# Side-chain swaps in a nanobody against a Desulfobulbaceae nucleic acid-binding protein

The surface covered by the nanobody combined strand residues, a short helix and the loop following it. It offered leucines and phenylalanines, scattered charges and exposed backbone. The target was a nucleic acid-binding protein from Desulfobulbaceae, possibly a single domain of it.

Target sequence: MQLLFTCPVRQESFFSEDFQVTDNHGIALDEHGHKYLDARVRLTSPCPLCGEHHAYHAAELSCPFTAQTTPATN

Starting nanobody: QVQLQESGGGLVQPGGSLRLSCAASGDTSSIEAVGWYRQAPGHQRELVAVKVIRGGTHYTESVKGRFTISRDNARKMVYLQMNSLKPEDTAVYYCNAPDVLALLFGSSEYRYWGQGTQVTVSS

Predicted complex (target, then binder):
């Protein structure tokens, strides 16, 4: 499963499968009733753009690919 | 449950422009990201652009520099501005709201696709 990350050094996006979910508290509600995944996610391989390891709040990320959707090809 | 409805497609000449709209209805409280996807005949549906509400924006390489995703939070609208259109951009365009629930449950699928809006780029 690929997630979409943003490199904080280069300010560019990349996809990675090399990550670990930490501090997973499940689905929470913010002050306005909006749902979010209350978890942390860290890279387990160097960022392909800057070479550092980054950590994120899960709400900063997306999984835009599904079994019904593939990355652009051809 | 949320529904996303596409509009704004049409027939345009190469080099032309269109702006697609995505109207959200229902309960929008679960939206973490909004994405545009497209499907040409004989091809699988592919990602075009995604804007993560609390994160960044991504474009597939073939549209980078030509397409711009934007959001009007007050009107609950998402837009795809398409410039410098090419015949290869001909497809039905869909919007959807991808999420990260697969991190909790091992899989997640988008369950609701609209009818889409046809974009045809032809001379």
């Amino acid at each position: 499963m690929q997630l979409l990350f943003t490199c904080p050094v280069r300010q560019e996006s990349f996809f990675s499968e090399d990550f670990q979910v930490t501090d997973n508290h499940g689905i929470a509600l913010d002050e306005h009733g909006h749902k979010y995944l209350d978890a942390r996610v860290r890279l387990t391989s160097p960022c392909p753009l800057c070479g550092e390891h980054h950590a994120y709040h899960a709400a900063e990320l997306s999984c835009p690919f599904t079994a019904q959707t593939t990355p652009a090809t051809n | 449950q949320v529904q996303l409805q596409e509009s704004g497609g049409g027939l345009v000449q190469p080099g032309g422009s269109l702006r697609l709209s995505c109207a959200a209805s229902g309960d929008t409280s679960s939206i973490e990201a909004v994405g545009w996807y497209r499907q040409a005949p004989g091809h699988q549906r592919e990602l075009v652009a995604v804007k993560v509400i609390r994160g960044g924006t991504h474009y597939t390489e073939s549209v980078k520099g030509r397409f711009t995703i934007s959001r009007d939070n007050a009107r609950k609208m998402v837009y795809l501005q398409m410039n410098s259109l090419k015949p290869e951009d001909t497809a039905v365009y869909y919007c959807n709201a991808p999420d990260v629930l697969a991190l909790l449950f091992g899989s997640s699928e988008y369950r609701y696709w609209g009818q889409g809006t046809q974009v045809t780029v032809s001379s």

All structures and outcomes came from computer prediction, with nothing measured at the bench. Numbering ran sequentially along each chain, without an antibody scheme. Each mutant was built on and compared with the baseline, the best design up to then.

## Mutant 1: position 106

Arginine went in place of the binder's Gly106, a CDR3 residue with no steady target contact. This swap was predicted to weaken the interaction greatly. No reliable pose emerged, so contacts could not explain the loss.

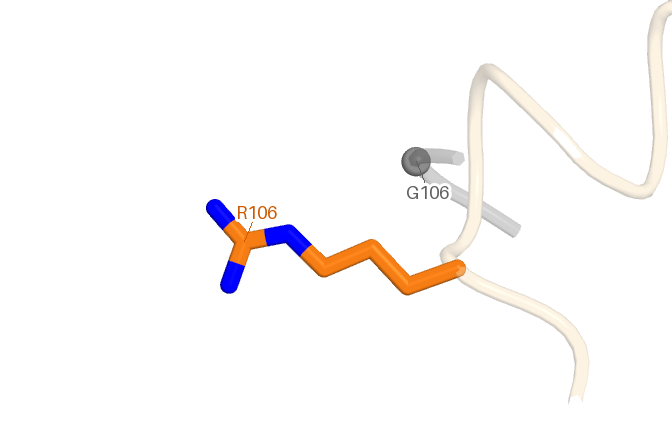
Arginine in place of Gly106, overlaid on the baseline pose, with the old residue gray and the new orange; target residues, blue in these close-ups, are too distant to appear. In every panel, a dashed line is a polar contact in that particular model; the text goes by what most predictions agree on, which may be fewer bonds.

## Mutant 2: positions 30 and 108

Tryptophan went in place of Ser30 in CDR1, and aspartate in place of Ser108 in CDR3. These serines had rested on the target's Lys35 and grazed its Thr66, respectively. The double substitution enhanced predicted affinity and became the baseline.

In a shifted pose, Trp30 covered the target's Ile27 and Lys35, while Asp108 lay against Thr66 and hydrogen-bonded to the Ala67 backbone. The binder's Ser29 and Glu32 gained hydrogen bonds to Lys35 and Ser62, respectively. Both added burial and polar pairing may have helped; neither swap was tested alone.

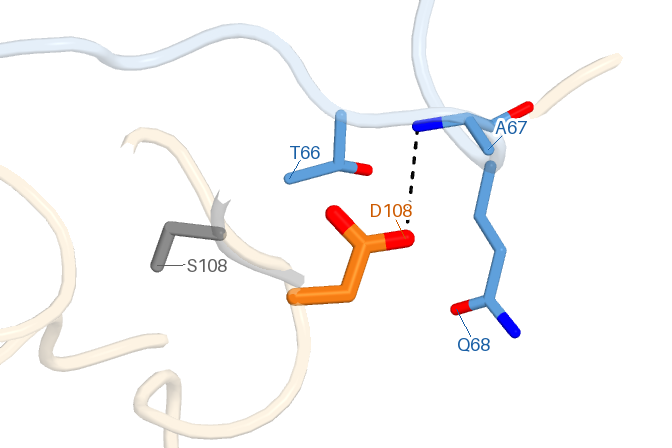
Aspartate in place of Ser108, near the target's Thr66, Ala67 and Gln68.

## Mutant 3: position 98

Glutamate went in place of Pro98 in CDR3, which had only brushed the target's Ser62. The variant was predicted to bind far less strongly. Its pose was too uncertain to interpret, though proline's rigidity may have helped shape the loop.

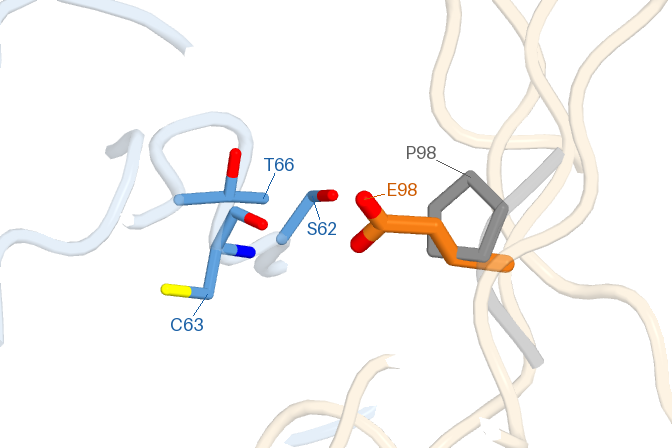
Glutamate in place of Pro98, overlaid on the baseline pose near the target's Ser62, Cys63 and Thr66.

## Mutant 4: position 100

Lysine went in place of Val100 in CDR3, which had nestled against the target's Ile27, Lys35, Tyr36 and Leu37. In the baseline, this swap shifted modelled binding very unfavorably.

Lys100 instead met the target's Leu61 and hydrogen-bonded to its backbone. The binder moved, breaking the bonds Ser29 and Glu32 had gained. A long, charged side chain probably suited this largely hydrophobic patch poorly.

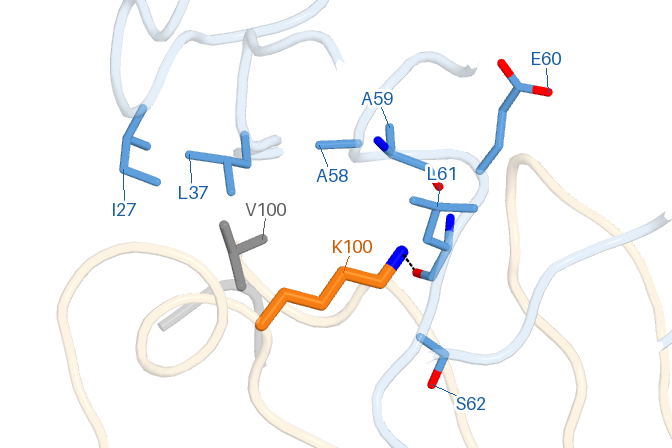
Lysine in place of Val100, with target residues including Ile27, Leu37 and Leu61.

## Mutant 5: position 106

Arginine again went in place of Gly106, which now skimmed the target's Met1. Incorporating it was expected to reduce affinity.

Arg106 also merely skimmed Met1, while the pose shifted and Ser29 and Glu32 lost hydrogen bonds. Given the losses in both backgrounds, CDR3 may have needed glycine's backbone freedom here.

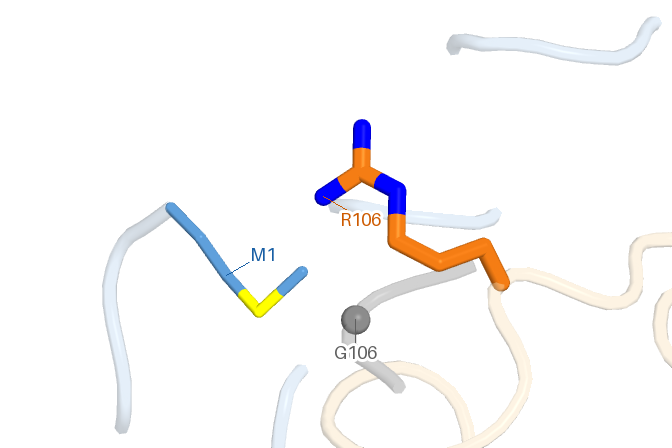
Arginine in place of Gly106, near the target's Met1.

## Mutant 6: position 29

Phenylalanine went in place of Ser29 in CDR1, which had touched the target's His34 and held Lys35 through hydrogen bonds, including a backbone pairing. Against the target, this form performed worse than the baseline in the prediction.

Phe29 found no lasting contact, and the binder shifted. A small polar residue apparently fitted along this strand where a bulky ring could not.

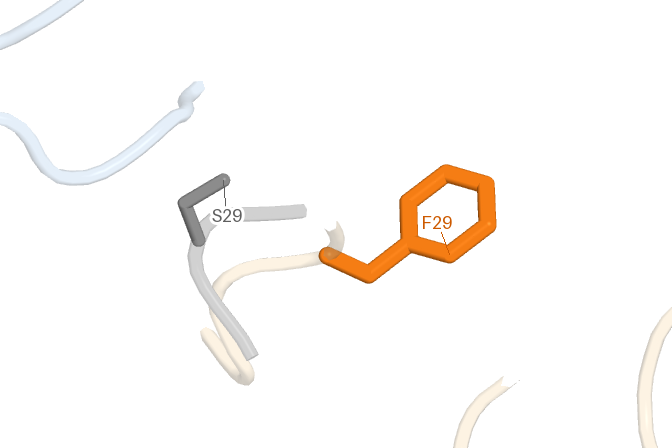
Phenylalanine in place of Ser29, with no target residue near enough to draw.

## Mutant 7: position 55

Asparagine went in place of Gly55 in CDR2, which had lightly touched the target's Glu60. The swap weakened the predicted interaction sharply.

Asn55 lay against Glu60 and hydrogen-bonded to its backbone, and the pose shifted. These added contacts did not explain the loss; perhaps the loop lacked room for a side chain.

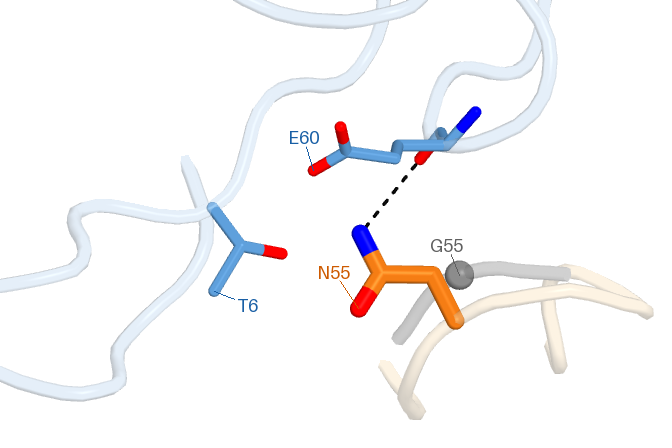
Asparagine in place of Gly55, near the target's Thr6 and Glu60.

## Mutant 8: position 108

Tyrosine went in place of Asp108, which had contacted the target's Thr66 and bonded to the Ala67 backbone. The substitution reduced computed affinity.

Tyr108 only grazed Thr66 and Gln68, and in the altered pose Ser29 and Glu32 lost hydrogen bonds. The ring apparently offered little to replace aspartate's backbone bond.

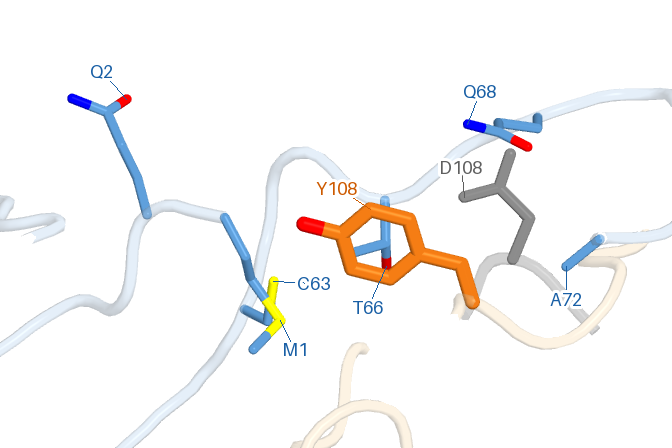
Tyrosine in place of Asp108, with target residues including Thr66 and Gln68.

## Mutant 9: position 32

Asparagine went in place of Glu32 in CDR1, which had touched and hydrogen-bonded to the target's Ser62. The variant was predicted to bind more strongly and became the baseline.

Asn32 kept those contacts and added a hydrogen bond to the target's Leu61 backbone. An amide can donate as well as accept hydrogen bonds, which probably suited this loop better than a carboxylate.

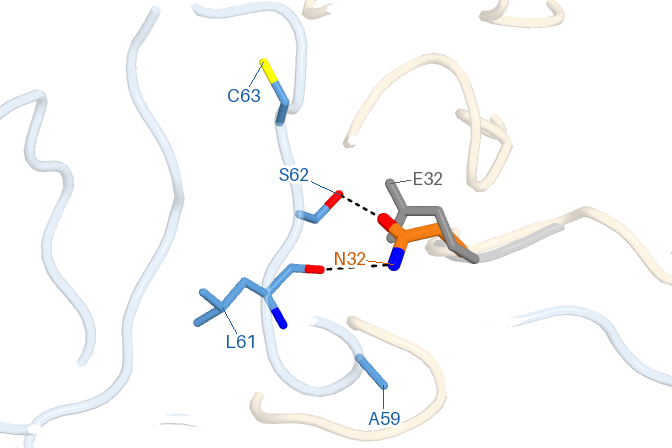
Asparagine in place of Glu32, with target residues including Leu61 and Ser62.

## Mutant 10: position 32

Threonine went in place of Asn32, the new partner of the target's Leu61 and Ser62. Placed in the baseline, it shifted predicted binding unfavorably.

Thr32 held no steady contact. It was probably too short to reach the loop that both glutamate and asparagine had engaged.

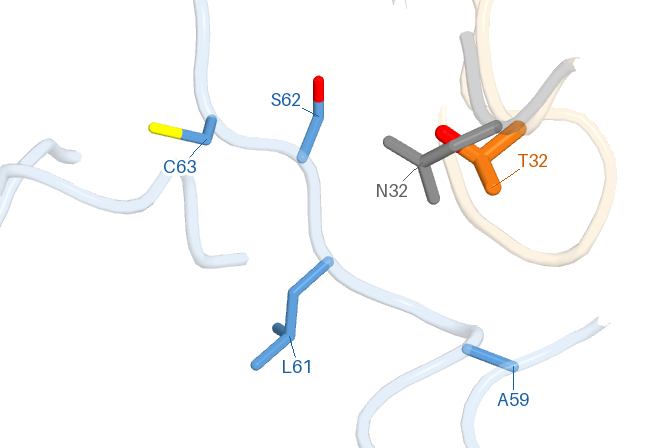
Threonine in place of Asn32, with target residues including Leu61 and Ser62.

## Mutant 11: position 111

Tyrosine went in place of Arg111 in CDR3, which had leaned on the target's Cys63 and bonded to its backbone. Incorporating it was expected to boost affinity, and this mutant became the baseline.

Tyr111 retained a hydrogen bond to that backbone and settled against the target's Pro64 and Phe65. Its ring likely complemented those nonpolar rings while its hydroxyl took over the polar role.

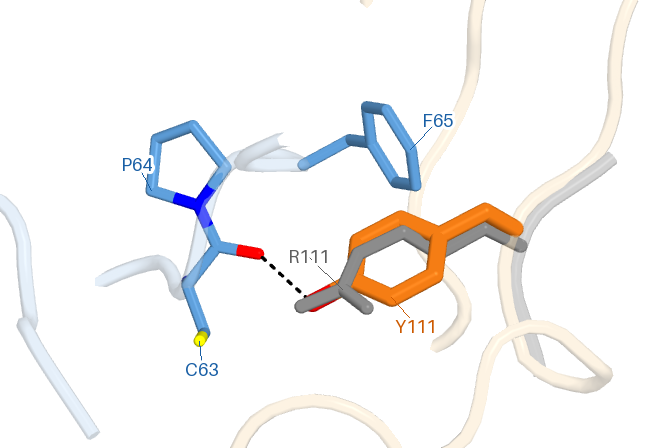
Tyrosine in place of Arg111, beside the target's Cys63, Pro64 and Phe65.

## Mutant 12: position 58

Phenylalanine went in place of His58 in CDR2, which had covered the target's Leu4, Ser13 and Phe15 and hydrogen-bonded to Ser13. This form performed about on a par with the baseline in the prediction, so histidine stayed.

Phe58 covered the same residues without the hydrogen bond. The binder's Thr57 backbone bonded to Ser13 instead, and its Lys64 formed a salt bridge with the target's Glu12, possibly compensating.

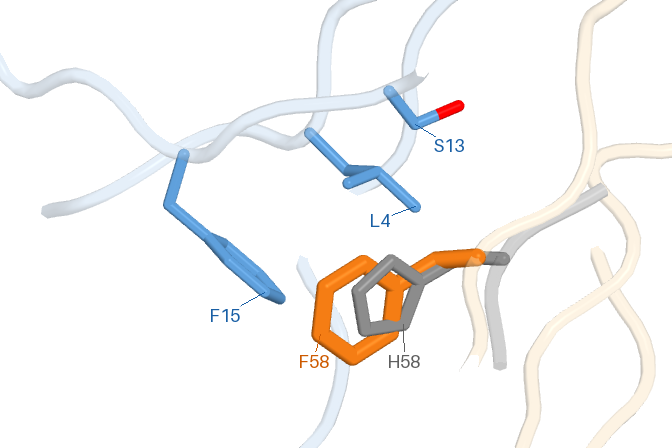
Phenylalanine in place of His58, beside the target's Leu4, Ser13 and Phe15.

## Mutant 13: positions 103 and 111

Threonine went in place of Leu103, and arginine in place of Tyr111, both in CDR3. The leucine had sat against the target's Leu37, Leu61 and Ser62, and the tyrosine against Cys63 through Phe65. Together, the swaps greatly weakened the modelled interaction.

Thr103 met the target's Met1 and Cys63 instead, and Arg111 had no stable partner. Lost hydrophobic packing at both sites plausibly contributed, but their shares could not be separated.

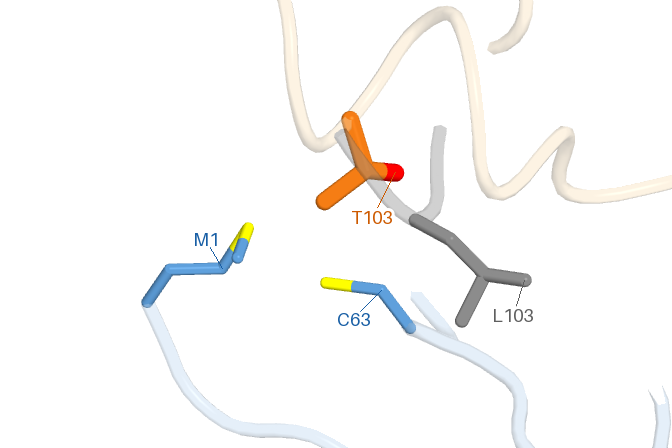
Threonine in place of Leu103, near the target's Met1 and Cys63.

## Mutant 14: position 102

Methionine went in place of Ala102 in CDR3, which had faint contact with the target's Met1 and Cys63. The substitution reduced predicted affinity steeply.

Met102 made no firmer contact. The binder's Val100 left the target's Tyr36 and Leu37, and Asn32 lost its bond to Ser62, suggesting that extra bulk disturbed neighboring contacts.

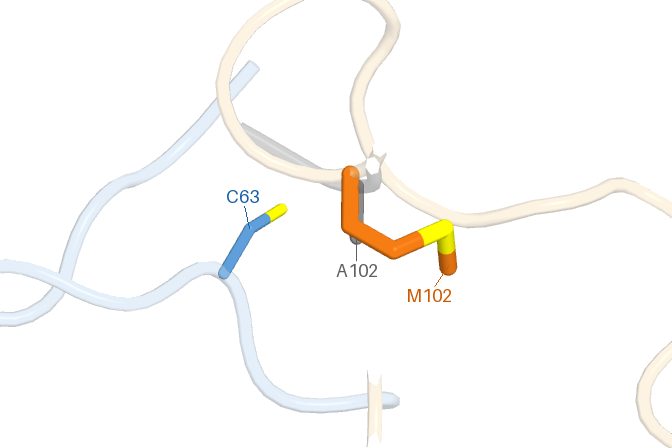
Methionine in place of Ala102, near the target's Cys63.

## Mutant 15: position 102

Tryptophan went in place of the same lightly engaged Ala102. The variant was predicted to bind far less strongly.

Trp102 reached the target's Leu3, Leu37, Ala58 and Cys63, but the binder's Leu103 lost Leu61. As with methionine, a larger side chain seemed to come at its neighbors' expense.

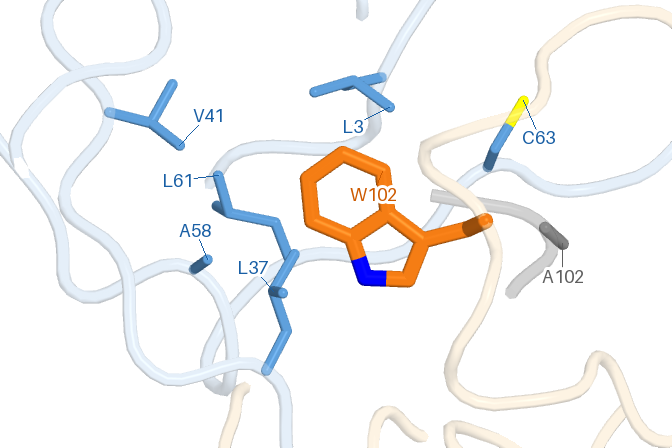
Tryptophan in place of Ala102, with target residues including Leu3, Leu37, Ala58 and Cys63.

## Mutant 16: position 103

Asparagine went in place of Leu103, the partner of the target's Leu37, Leu61 and Ser62. In the baseline, it shifted computed binding very unfavorably.

Asn103 ended up against the target's Thr66 as the binder moved, and Ser29 and Asn32 lost hydrogen bonds. Like threonine, it left the leucine patch, suggesting that this site needed a hydrophobic side chain.

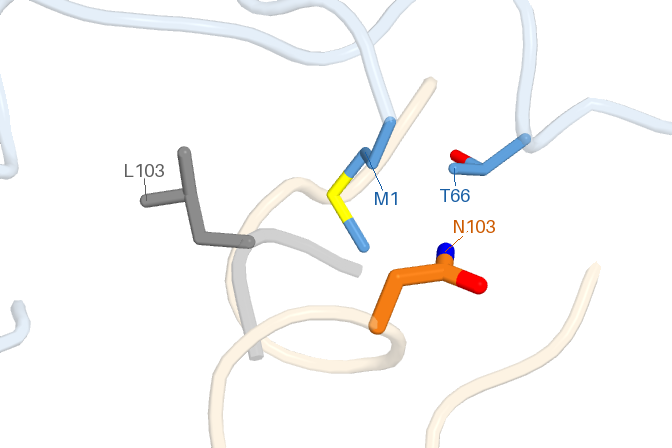
Asparagine in place of Leu103, near the target's Met1 and Thr66.

## What the target favored

Mutant 11, carrying Trp30, Asn32, Asp108 and Tyr111, was the best overall. It was predicted to bind far better than the starting nanobody, with a confidently modelled interface.

Final nanobody: QVQLQESGGGLVQPGGSLRLSCAASGDTSWINAVGWYRQAPGHQRELVAVKVIRGGTHYTESVKGRFTISRDNARKMVYLQMNSLKPEDTAVYYCNAPDVLALLFGSDEYYYWGQGTQVTVSS

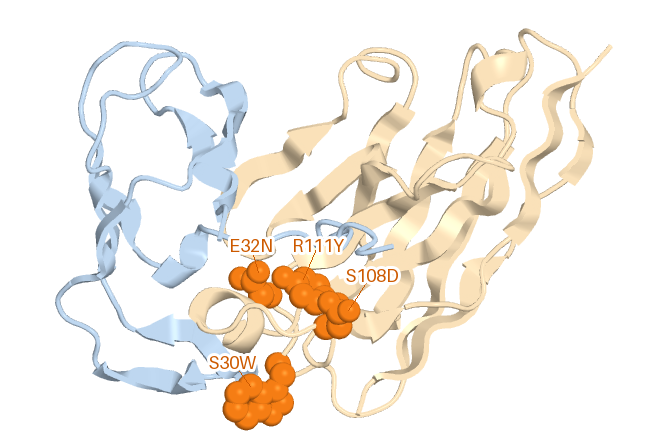
The final complex, with the target pale blue, the binder pale orange and the changed side chains as orange spheres.

The predictions favored hydrophobic binder residues around the target's Leu37, supplied by Val100 and Leu103, and an aromatic Tyr111 against Pro64 and Phe65. They also favored well-placed hydrogen bonds: Ser29 to the target's Lys35, Asn32 to Leu61 and Ser62, and probably Asp108 to Ala67, although that bond was not evident in the final model. Trp30 covered the target's Ile27 and Lys35, with its own contribution unresolved, and either histidine or phenylalanine served at binder position 58.

On the binder, the predictions favored keeping Gly55, Pro98, Ala102 and Gly106, despite their sparse contacts. They argued against charged or polar replacements at 100 and 103, bulk at 102, threonine at 32, and aromatic rings at 29 and 108.